The starting design is a nanobody, modelled against a stress-response A/B barrel domain-containing protein.

Target sequence: MSGPIRHIVMWRLRGETPDERAAARSKVKTLFEGLRGRIDGLTHIEVGVDVSDVDYACDVVLFSEFTDHAALAAYATHPEHLRVREALGDLRIGRFQVDYPIKETGA

Starting nanobody: EVQLVESGGGQVETGGSLRLSCQASGSIGSIAFMAWFRQRPGKEREFVATIIMRSGATTYGSSVKGRFTISRDNAKSTVYLQMNSLKPEDTAVYYCYAELQLSDSWGQGTQVTVSS

Computed backbone of the complex, before any changes:
């Protein structure tokens, strides 16, 4: 039986200038955090923006949690999530991801 | 770059069965998962089924679970949706979907019509 899942995605974003990079980071943060409360089974969502500025850093991290694996699968194709993807277009140029179960207390 | 071509749509009576096919071409080794969606008349596009290419794990939407089966034929680069016990509510355009690392690909859709 599937338990809670943490879904973590890091992106590199398109942008040649510091202003373009800042705008891209803000857009991703606004669009994804706007999903809070709109997707069944999405129990936590936040977007962190990198402050390290080293050349191997990603621009942003999506940190999210879902009630189970089925909720995560439904999120991938949810109409609200698809609208976010459409709004982002080709802004995301690199992706790294880890999904892992959240250890439940008890049993 | 992945191209998806659906086939197998058509008209069928309530209680009948259809099998949809989606043949992938191009950079098919880069596909993370494939899925079926549908858009019923007057509704938004909704999730039907997914298959994770690396593990073979499947997930289904609640309205189709137990009636529909997603499967893959590796030799033919084809994903199938076996639809059994069809209901008028299953009438929709069915879309094949592939997710890659930075992009996605959609088929053009195939019409399924379930008559009373």

Numbering runs sequentially along each chain and follows no antibody scheme. All structures and changes in binding described here come from computation, not experiment.

The nanobody sits against a helical stretch of the target. Its framework residues F37 and F47 rest on target T77, W106 lies against target L82, and E44 pairs with target R83, while T59 in CDR2 meets target A73. CDR3 reaches an arginine-rich patch: E99 forms salt bridges with target R85 and R95, D104 pairs with R85, Q101 hydrogen-bonds to the R95 backbone, and L102 covers target R92, I93 and G94.

Every change below is in the nanobody, and each mutant is compared with its parent, the best design up to that point.

## Mutant 1: position 32

A32G, in CDR1, is predicted to be helpful. Neither alanine nor glycine holds a steady contact with the target, so the contacts do not explain the gain. Glycine's backbone freedom may let the loop settle more comfortably. This mutant becomes the parent.

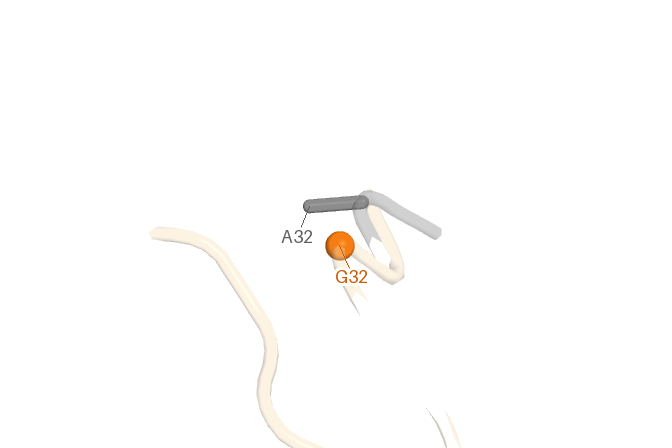
A32G, with the old side chain gray and the new one orange; target residues, blue in these close-ups, are too distant to appear here. Dashes in these pictures mark polar contacts in a single prediction; the text goes by what most predictions agree on, which may be fewer bonds.

## Mutant 2: positions 29, 33 and 99

G29S, F33L and E99F together are predicted to be harmless. Position 29 stays off the target. The smaller L33 only grazes target A76 and T77, where phenylalanine packed, and T59 leaves target A73. F99 gives up the salt bridges but lies against target H81, R85 and R95, suggesting that packing can stand in for charge here. The parent is kept.

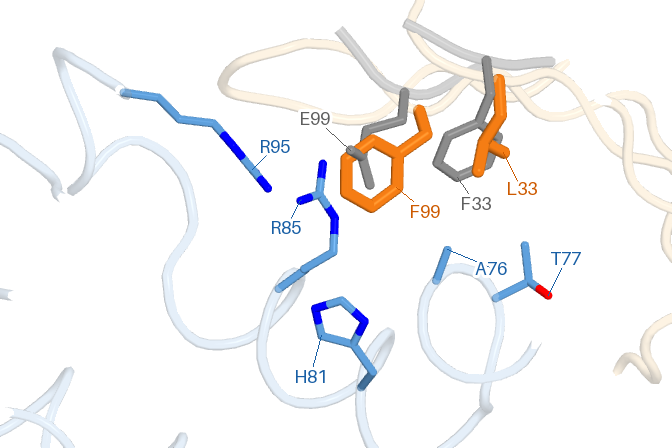
E99F and F33L beside target A76, T77, H81, R85 and R95.

## Mutant 3: positions 97, 101, 102 and 104

With Y97L, Q101Y, L102M and D104Y, the modelled interface deteriorates. In the parent, these CDR3 residues contact target L82, R95, I93 with G94, and R85, respectively. The mutant cannot be placed reliably, so its contacts are unknown and no single change can be blamed.

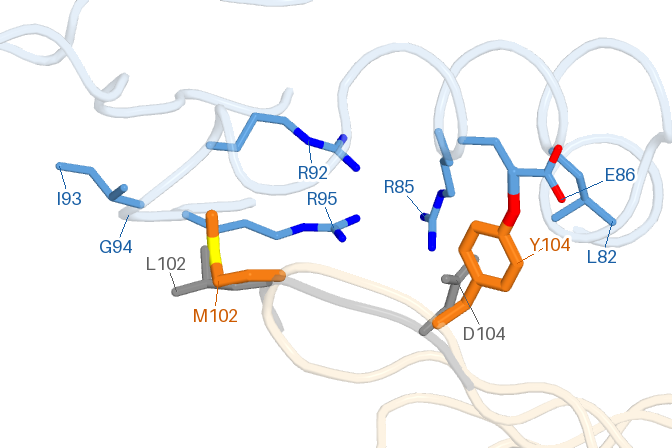
L102M and D104Y near target L82, R85, I93 and R95.

## Mutant 4: positions 33, 102 and 104

The combination F33R, L102N and D104E is predicted to be very harmful. No dependable binding arrangement emerges. Polar side chains replace greasy ones that lay on target A76 and T77 and on I93 and G94, which plausibly costs packing. Glutamate retains the charge that paired with target R85, but has a longer reach.

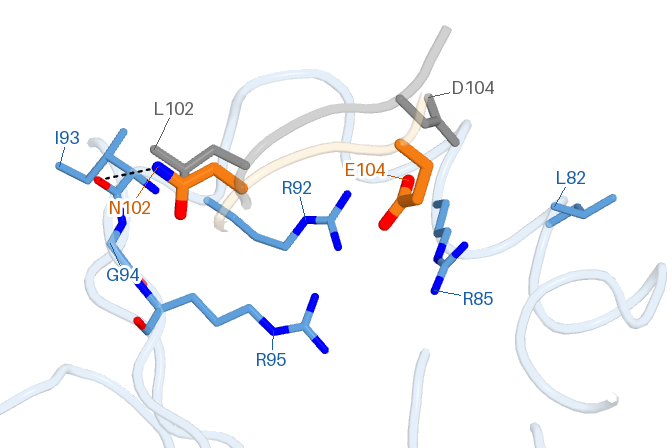
L102N and D104E near target R85, I93 and G94.

## Mutant 5: position 101

Q101L leaves the modelled interface about as it was. Glutamine both hydrogen-bonded to target R95 and packed against it, whereas leucine only packs. Those hydrogen bonds seem dispensable, or else leucine's contact with the arginine's long stem compensates. The parent retains Q101.

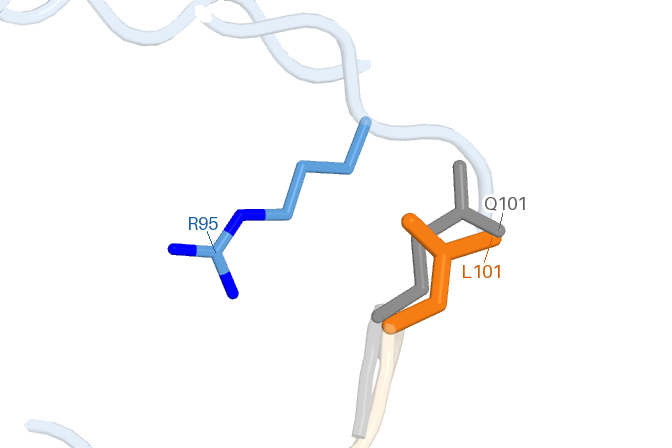
Q101L beside target R95.

## Mutant 6: positions 33, 50 and 97

The modelled interface deteriorates sharply with F33L, T50K and Y97T, and the nanobody's placement becomes uncertain. F33L was tolerated in mutant 2, which turns suspicion toward the others. Lysine brings a long, charged chain where T50 just brushed target T77, and threonine may be too short to reach target L82 as Y97 did.

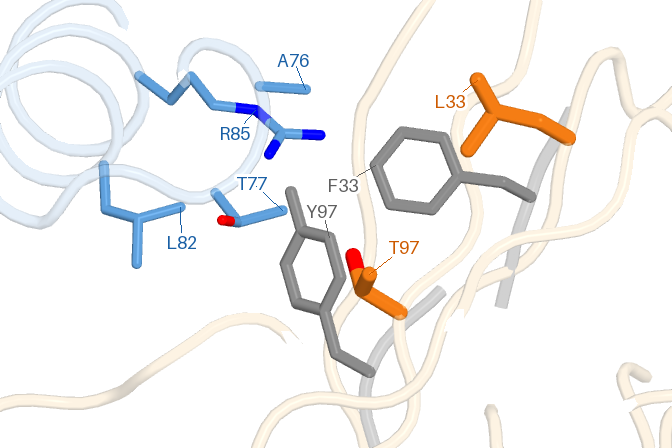
F33L and Y97T near target A76, T77 and L82.

## Mutant 7: positions 30, 33, 52 and 57

S30D, F33L, I52K and A57L are predicted to be harmful as a set. Positions 30, 52 and 57 make no lasting target contact before or after. L33 loses phenylalanine's hold on target A76 and T77, T59 leaves target A73, and E99 loses its salt bridge with target R85. These losses probably matter, though which change causes them is unresolved.

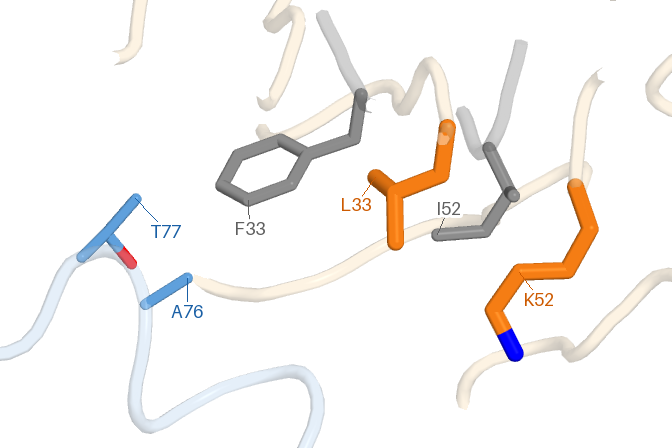
F33L and I52K, shown with target A76 and T77.

## Mutant 8: position 104

On its own, D104Y is predicted to be harmless. Tyrosine packs against target R85 in place of the salt bridge, and the nanobody shifts. F47 moves from target T77 to A73 and A74, T59 reaches target H69, and F33 leaves target A76 and T77. The new arrangement offers no clear advantage, so D104 stays.

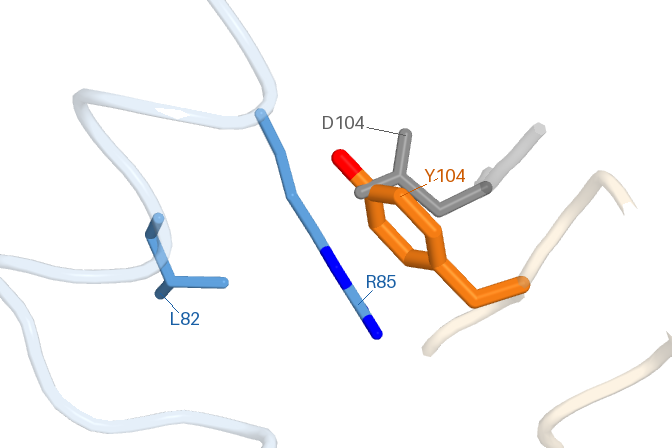
D104Y beside target L82 and R85.

## Mutant 9: positions 33, 35 and 59

F33Y, A35T and T59R make little difference to the modelled interface. R59 extends beyond threonine's contact with target A73, packing on A74 too and hydrogen-bonding to T77 and the A73 backbone. T35 meets target T77 more closely than alanine did, and Y97 gains a hydrogen bond to target R85, but Y33 keeps only target A76. The cost of stripping water from polar groups may cancel the gains. The parent is unchanged.

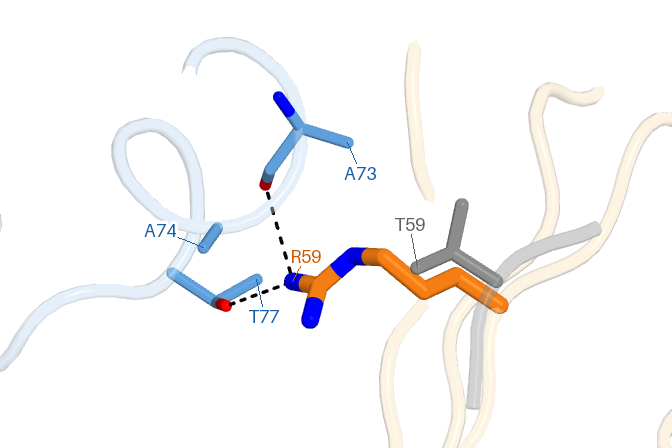
T59R beside target A73, A74 and T77.

## Mutant 10: positions 101, 102 and 103

With Q101E, L102P and S103I, the modelled interface improves greatly. E101 trades glutamine's hydrogen bonds to target R95 for salt bridges with R85, R92 and R95, placing an acid amid positive charges. P102 keeps leucine's contact with target I93 and exchanges G94 for D90. I103 lies against target G89 and D90. The backbone hydrogen bond to target R85 passes from S103 to L100, while T59 leaves target A73.

Charge matching and a loop stiffened by proline are both plausible contributors, but their shares cannot be separated. All three changes enter the new parent.

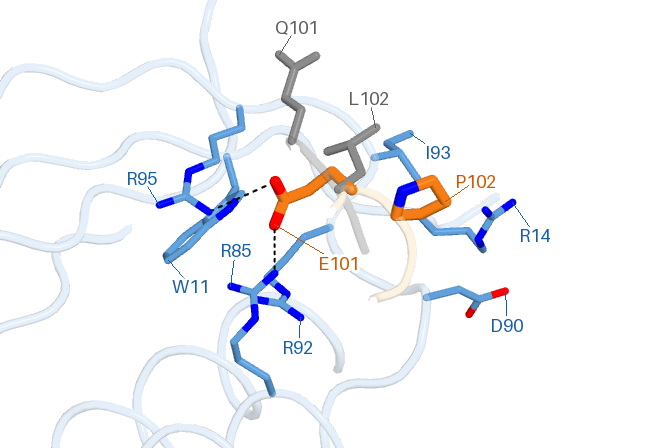
Q101E and L102P among target R85, D90, R92, I93 and R95.

## Mutant 11: positions 59, 102 and 104

T59S, P102G and D104M are together predicted to be very harmful. The model finds no convincing placement. T59 had only a faint contact with target A73, so CDR3 is the likelier cause: glycine removes the rigid ring resting on target D90 and I93, and methionine cannot form a salt bridge with target R85.

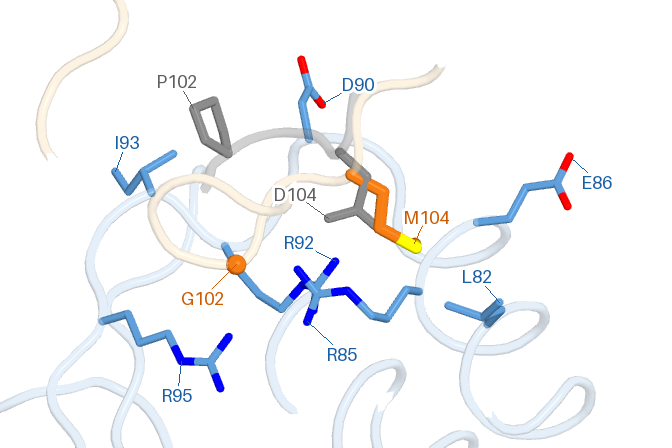
P102G and D104M laid onto the parent's pose, near target R85, D90 and I93.

## Mutant 12: positions 33, 50, 97 and 99

The modelled interface improves with F33L, T50S, Y97W and E99M. Tryptophan's larger ring spans target T77 and L82, where tyrosine reached only L82. M99 drops the salt bridges to target R85 and R95 and packs on A76 and R85. L33 withdraws to a light touch on target A76, and S50, like threonine, just skims target T77.

With E101 already serving the arginines, hydrophobic coverage of the helix may be worth more than another acid. The four changes are carried forward together.

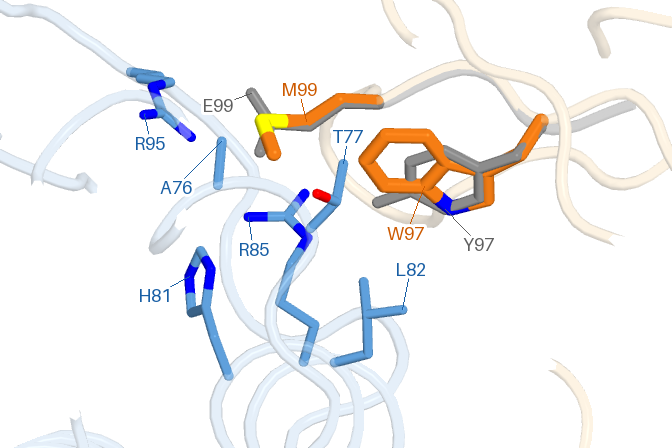
E99M and Y97W against target A76, T77, L82 and R85.

## Mutant 13: positions 33, 103 and 104

L33N, I103T and D104L make the modelled interface deteriorate severely, leaving no trustworthy pose. In this parent, L33 and I103 only graze target A76 and G89, while D104 pairs with target R85. Losing that charge is one possible cause, as is making the other two positions polar.

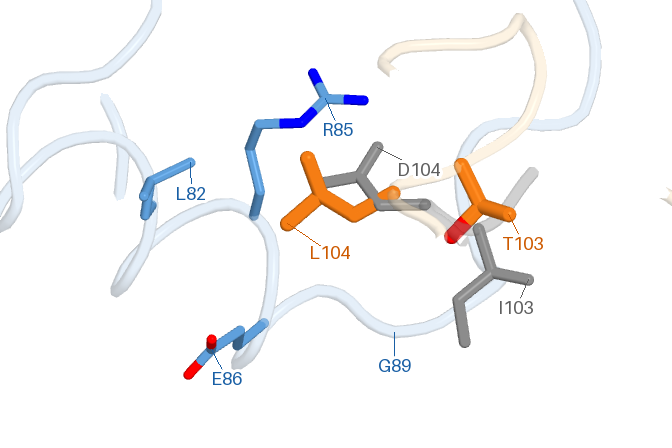
D104L and I103T superimposed on the parent's pose, near target R85 and G89.

## Mutant 14: position 57

A57S is predicted to be harmless. This CDR2 position has no stable target contact with either side chain, so the added hydroxyl presumably just meets water. The parent keeps alanine.

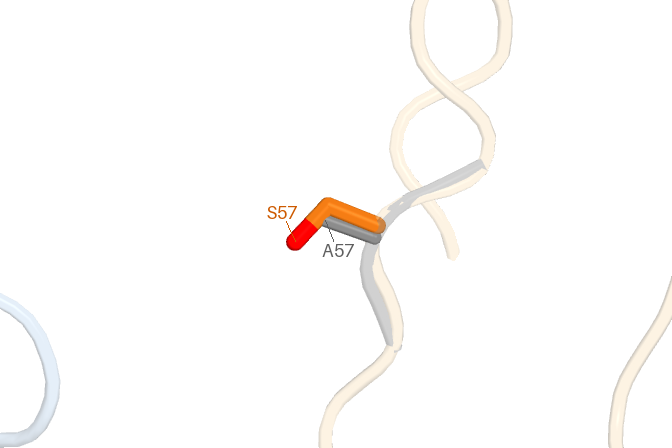
A57S, with no target residue near enough to draw.

## Mutant 15: position 100

L100P is predicted to be strongly harmful. The backbone hydrogen bond to target R85 disappears, and proline scarcely reaches that residue. M99 also loses target A76 and E101 loses target R92, although D104 packs more closely on R85. Proline restricts backbone angles, and here it probably bends the loop away from the shape its neighbours need.

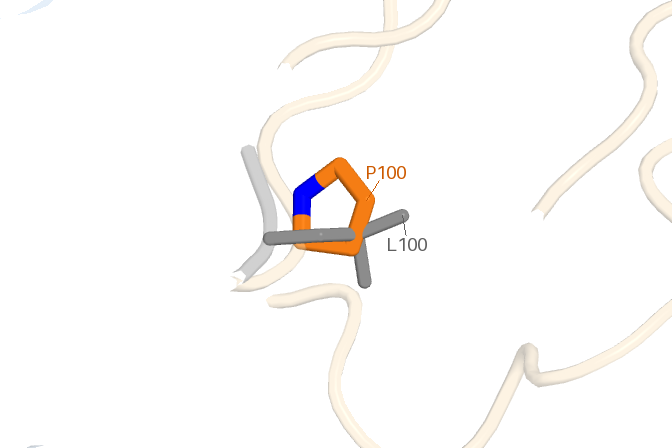
L100P, with no target residue close enough to be shown.

## Mutant 16: position 33

With L33V, the modelled interface deteriorates. Leucine's light contact with target A76 vanishes with the shorter, β-branched valine. So small a contact may not explain the whole effect, and valine could also fit less well within the nanobody.

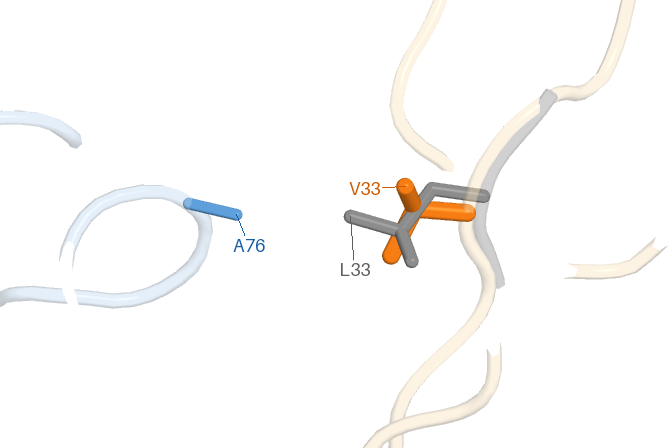
L33V near target A76.

## Mutant 17: position 102

P102Y is predicted to be very harmful. Tyrosine leaves target D90 but spreads over R92, I93, G94 and R95, and new backbone hydrogen bonds form along CDR3. However, E101 loses its salt bridge with target R85 and its packing on R92, and M99 leaves target A76. Proline's value may lie in positioning these neighbours, something a broader contact surface does not replace.

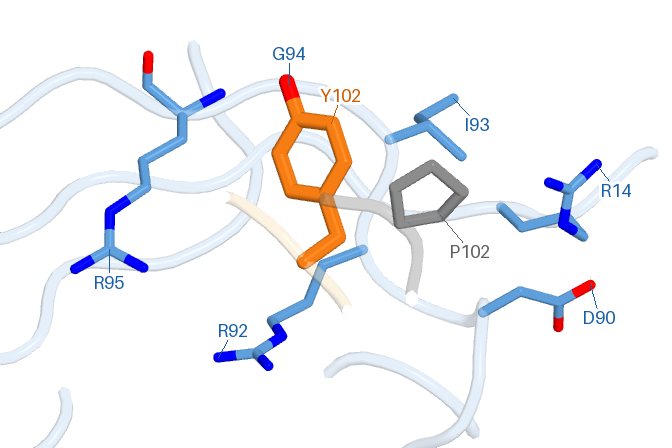
P102Y beside target D90, R92, I93, G94 and R95.

## Mutant 18: positions 99, 100, 101 and 104

Under M99D, L100Q, E101D and D104Y, the modelled interface deteriorates markedly. D99 pairs with target R85 but sacrifices methionine's packing, Q100 loses the backbone hydrogen bond, and Y104 swaps its salt bridge for packing on R85. The shorter D101 keeps only target R95. P102 slides from target D90 and I93 to R92, and E44 gains a salt bridge with target R83. The loop's net charge is unchanged, suggesting that the placement of its acids matters.

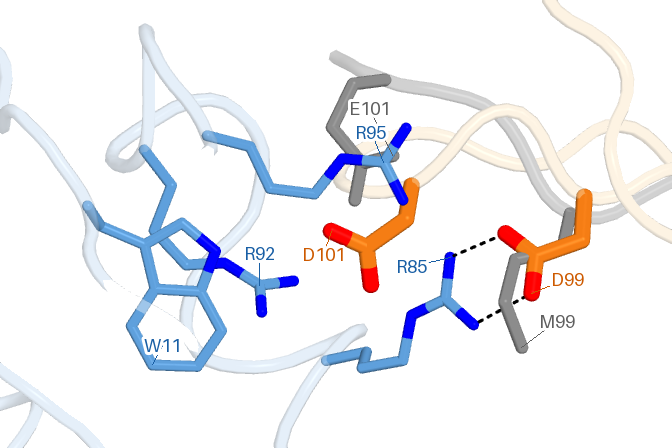
E101D and M99D near target R85, R92 and R95, with the parent laid onto the mutant's pose.

## Mutant 19: positions 99, 100 and 104

M99F, L100F and D104I are predicted to be very harmful in combination. No reliable complex is obtained. All three parent residues engage target R85, through packing, a backbone hydrogen bond and a salt bridge, respectively. Adding two rings while removing the acid may crowd that arginine and leave its charge less well matched.

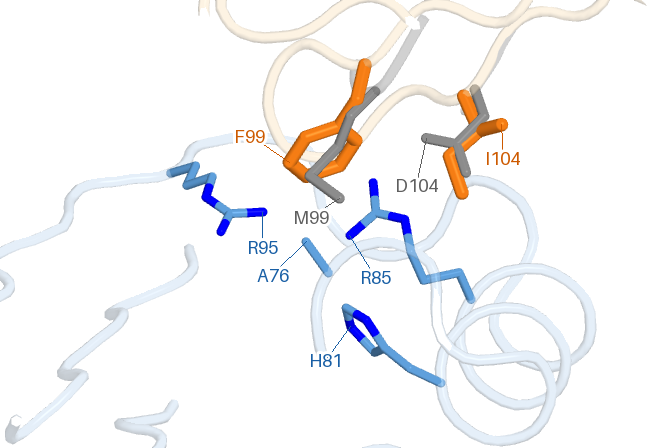
M99F and D104I placed on the parent's pose, near target A76, H81, R85 and R95.

## What the target wants

The best design is mutant 12, carrying A32G, F33L, T50S, Y97W, E99M, Q101E, L102P and S103I. Its modelled interface is confidently placed and greatly improved over the start.

Final nanobody: EVQLVESGGGQVETGGSLRLSCQASGSIGSIGLMAWFRQRPGKEREFVASIIMRSGATTYGSSVKGRFTISRDNAKSTVYLQMNSLKPEDTAVYYCWAMLEPIDSWGQGTQVTVSS

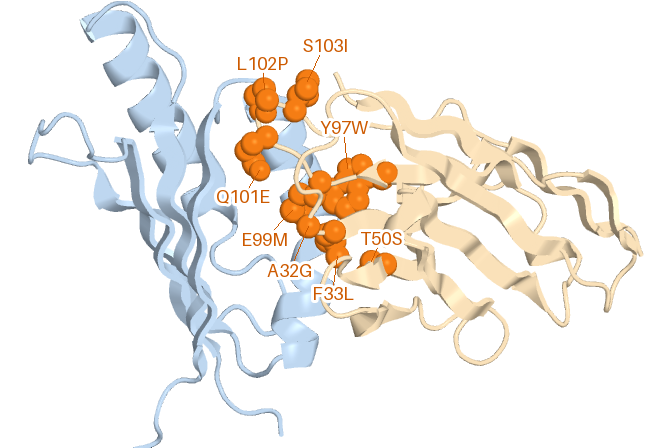
The final complex, with the target pale blue, the nanobody pale orange and side chains that differ from the start as orange spheres.

The predictions favor hydrophobic cover on the target's helical face. Binder F37 and W97 pack on target T77 and L82, F47 on T77, and M99 on A76 and R85. Nearby, binder R45 pairs with target E86. In CDR1, glycine is preferred to alanine at 32, and leucine to valine at 33.

At the arginine patch, they favor well-placed acids on a precisely shaped CDR3. Glutamate at 101 reaches target R85, R92 and R95, the L100 backbone holds R85, and proline at 102 rests on target D90 and I93. D104 also pairs with R85, though its necessity is uncertain: tyrosine was tolerated in an earlier parent, and the other replacements came with additional changes.

The clearest things to avoid are proline at 100, tyrosine at 102 and valine at 33, each predicted to be harmful alone. Extra contacts are of doubtful value when they come at the expense of the fit around target R85.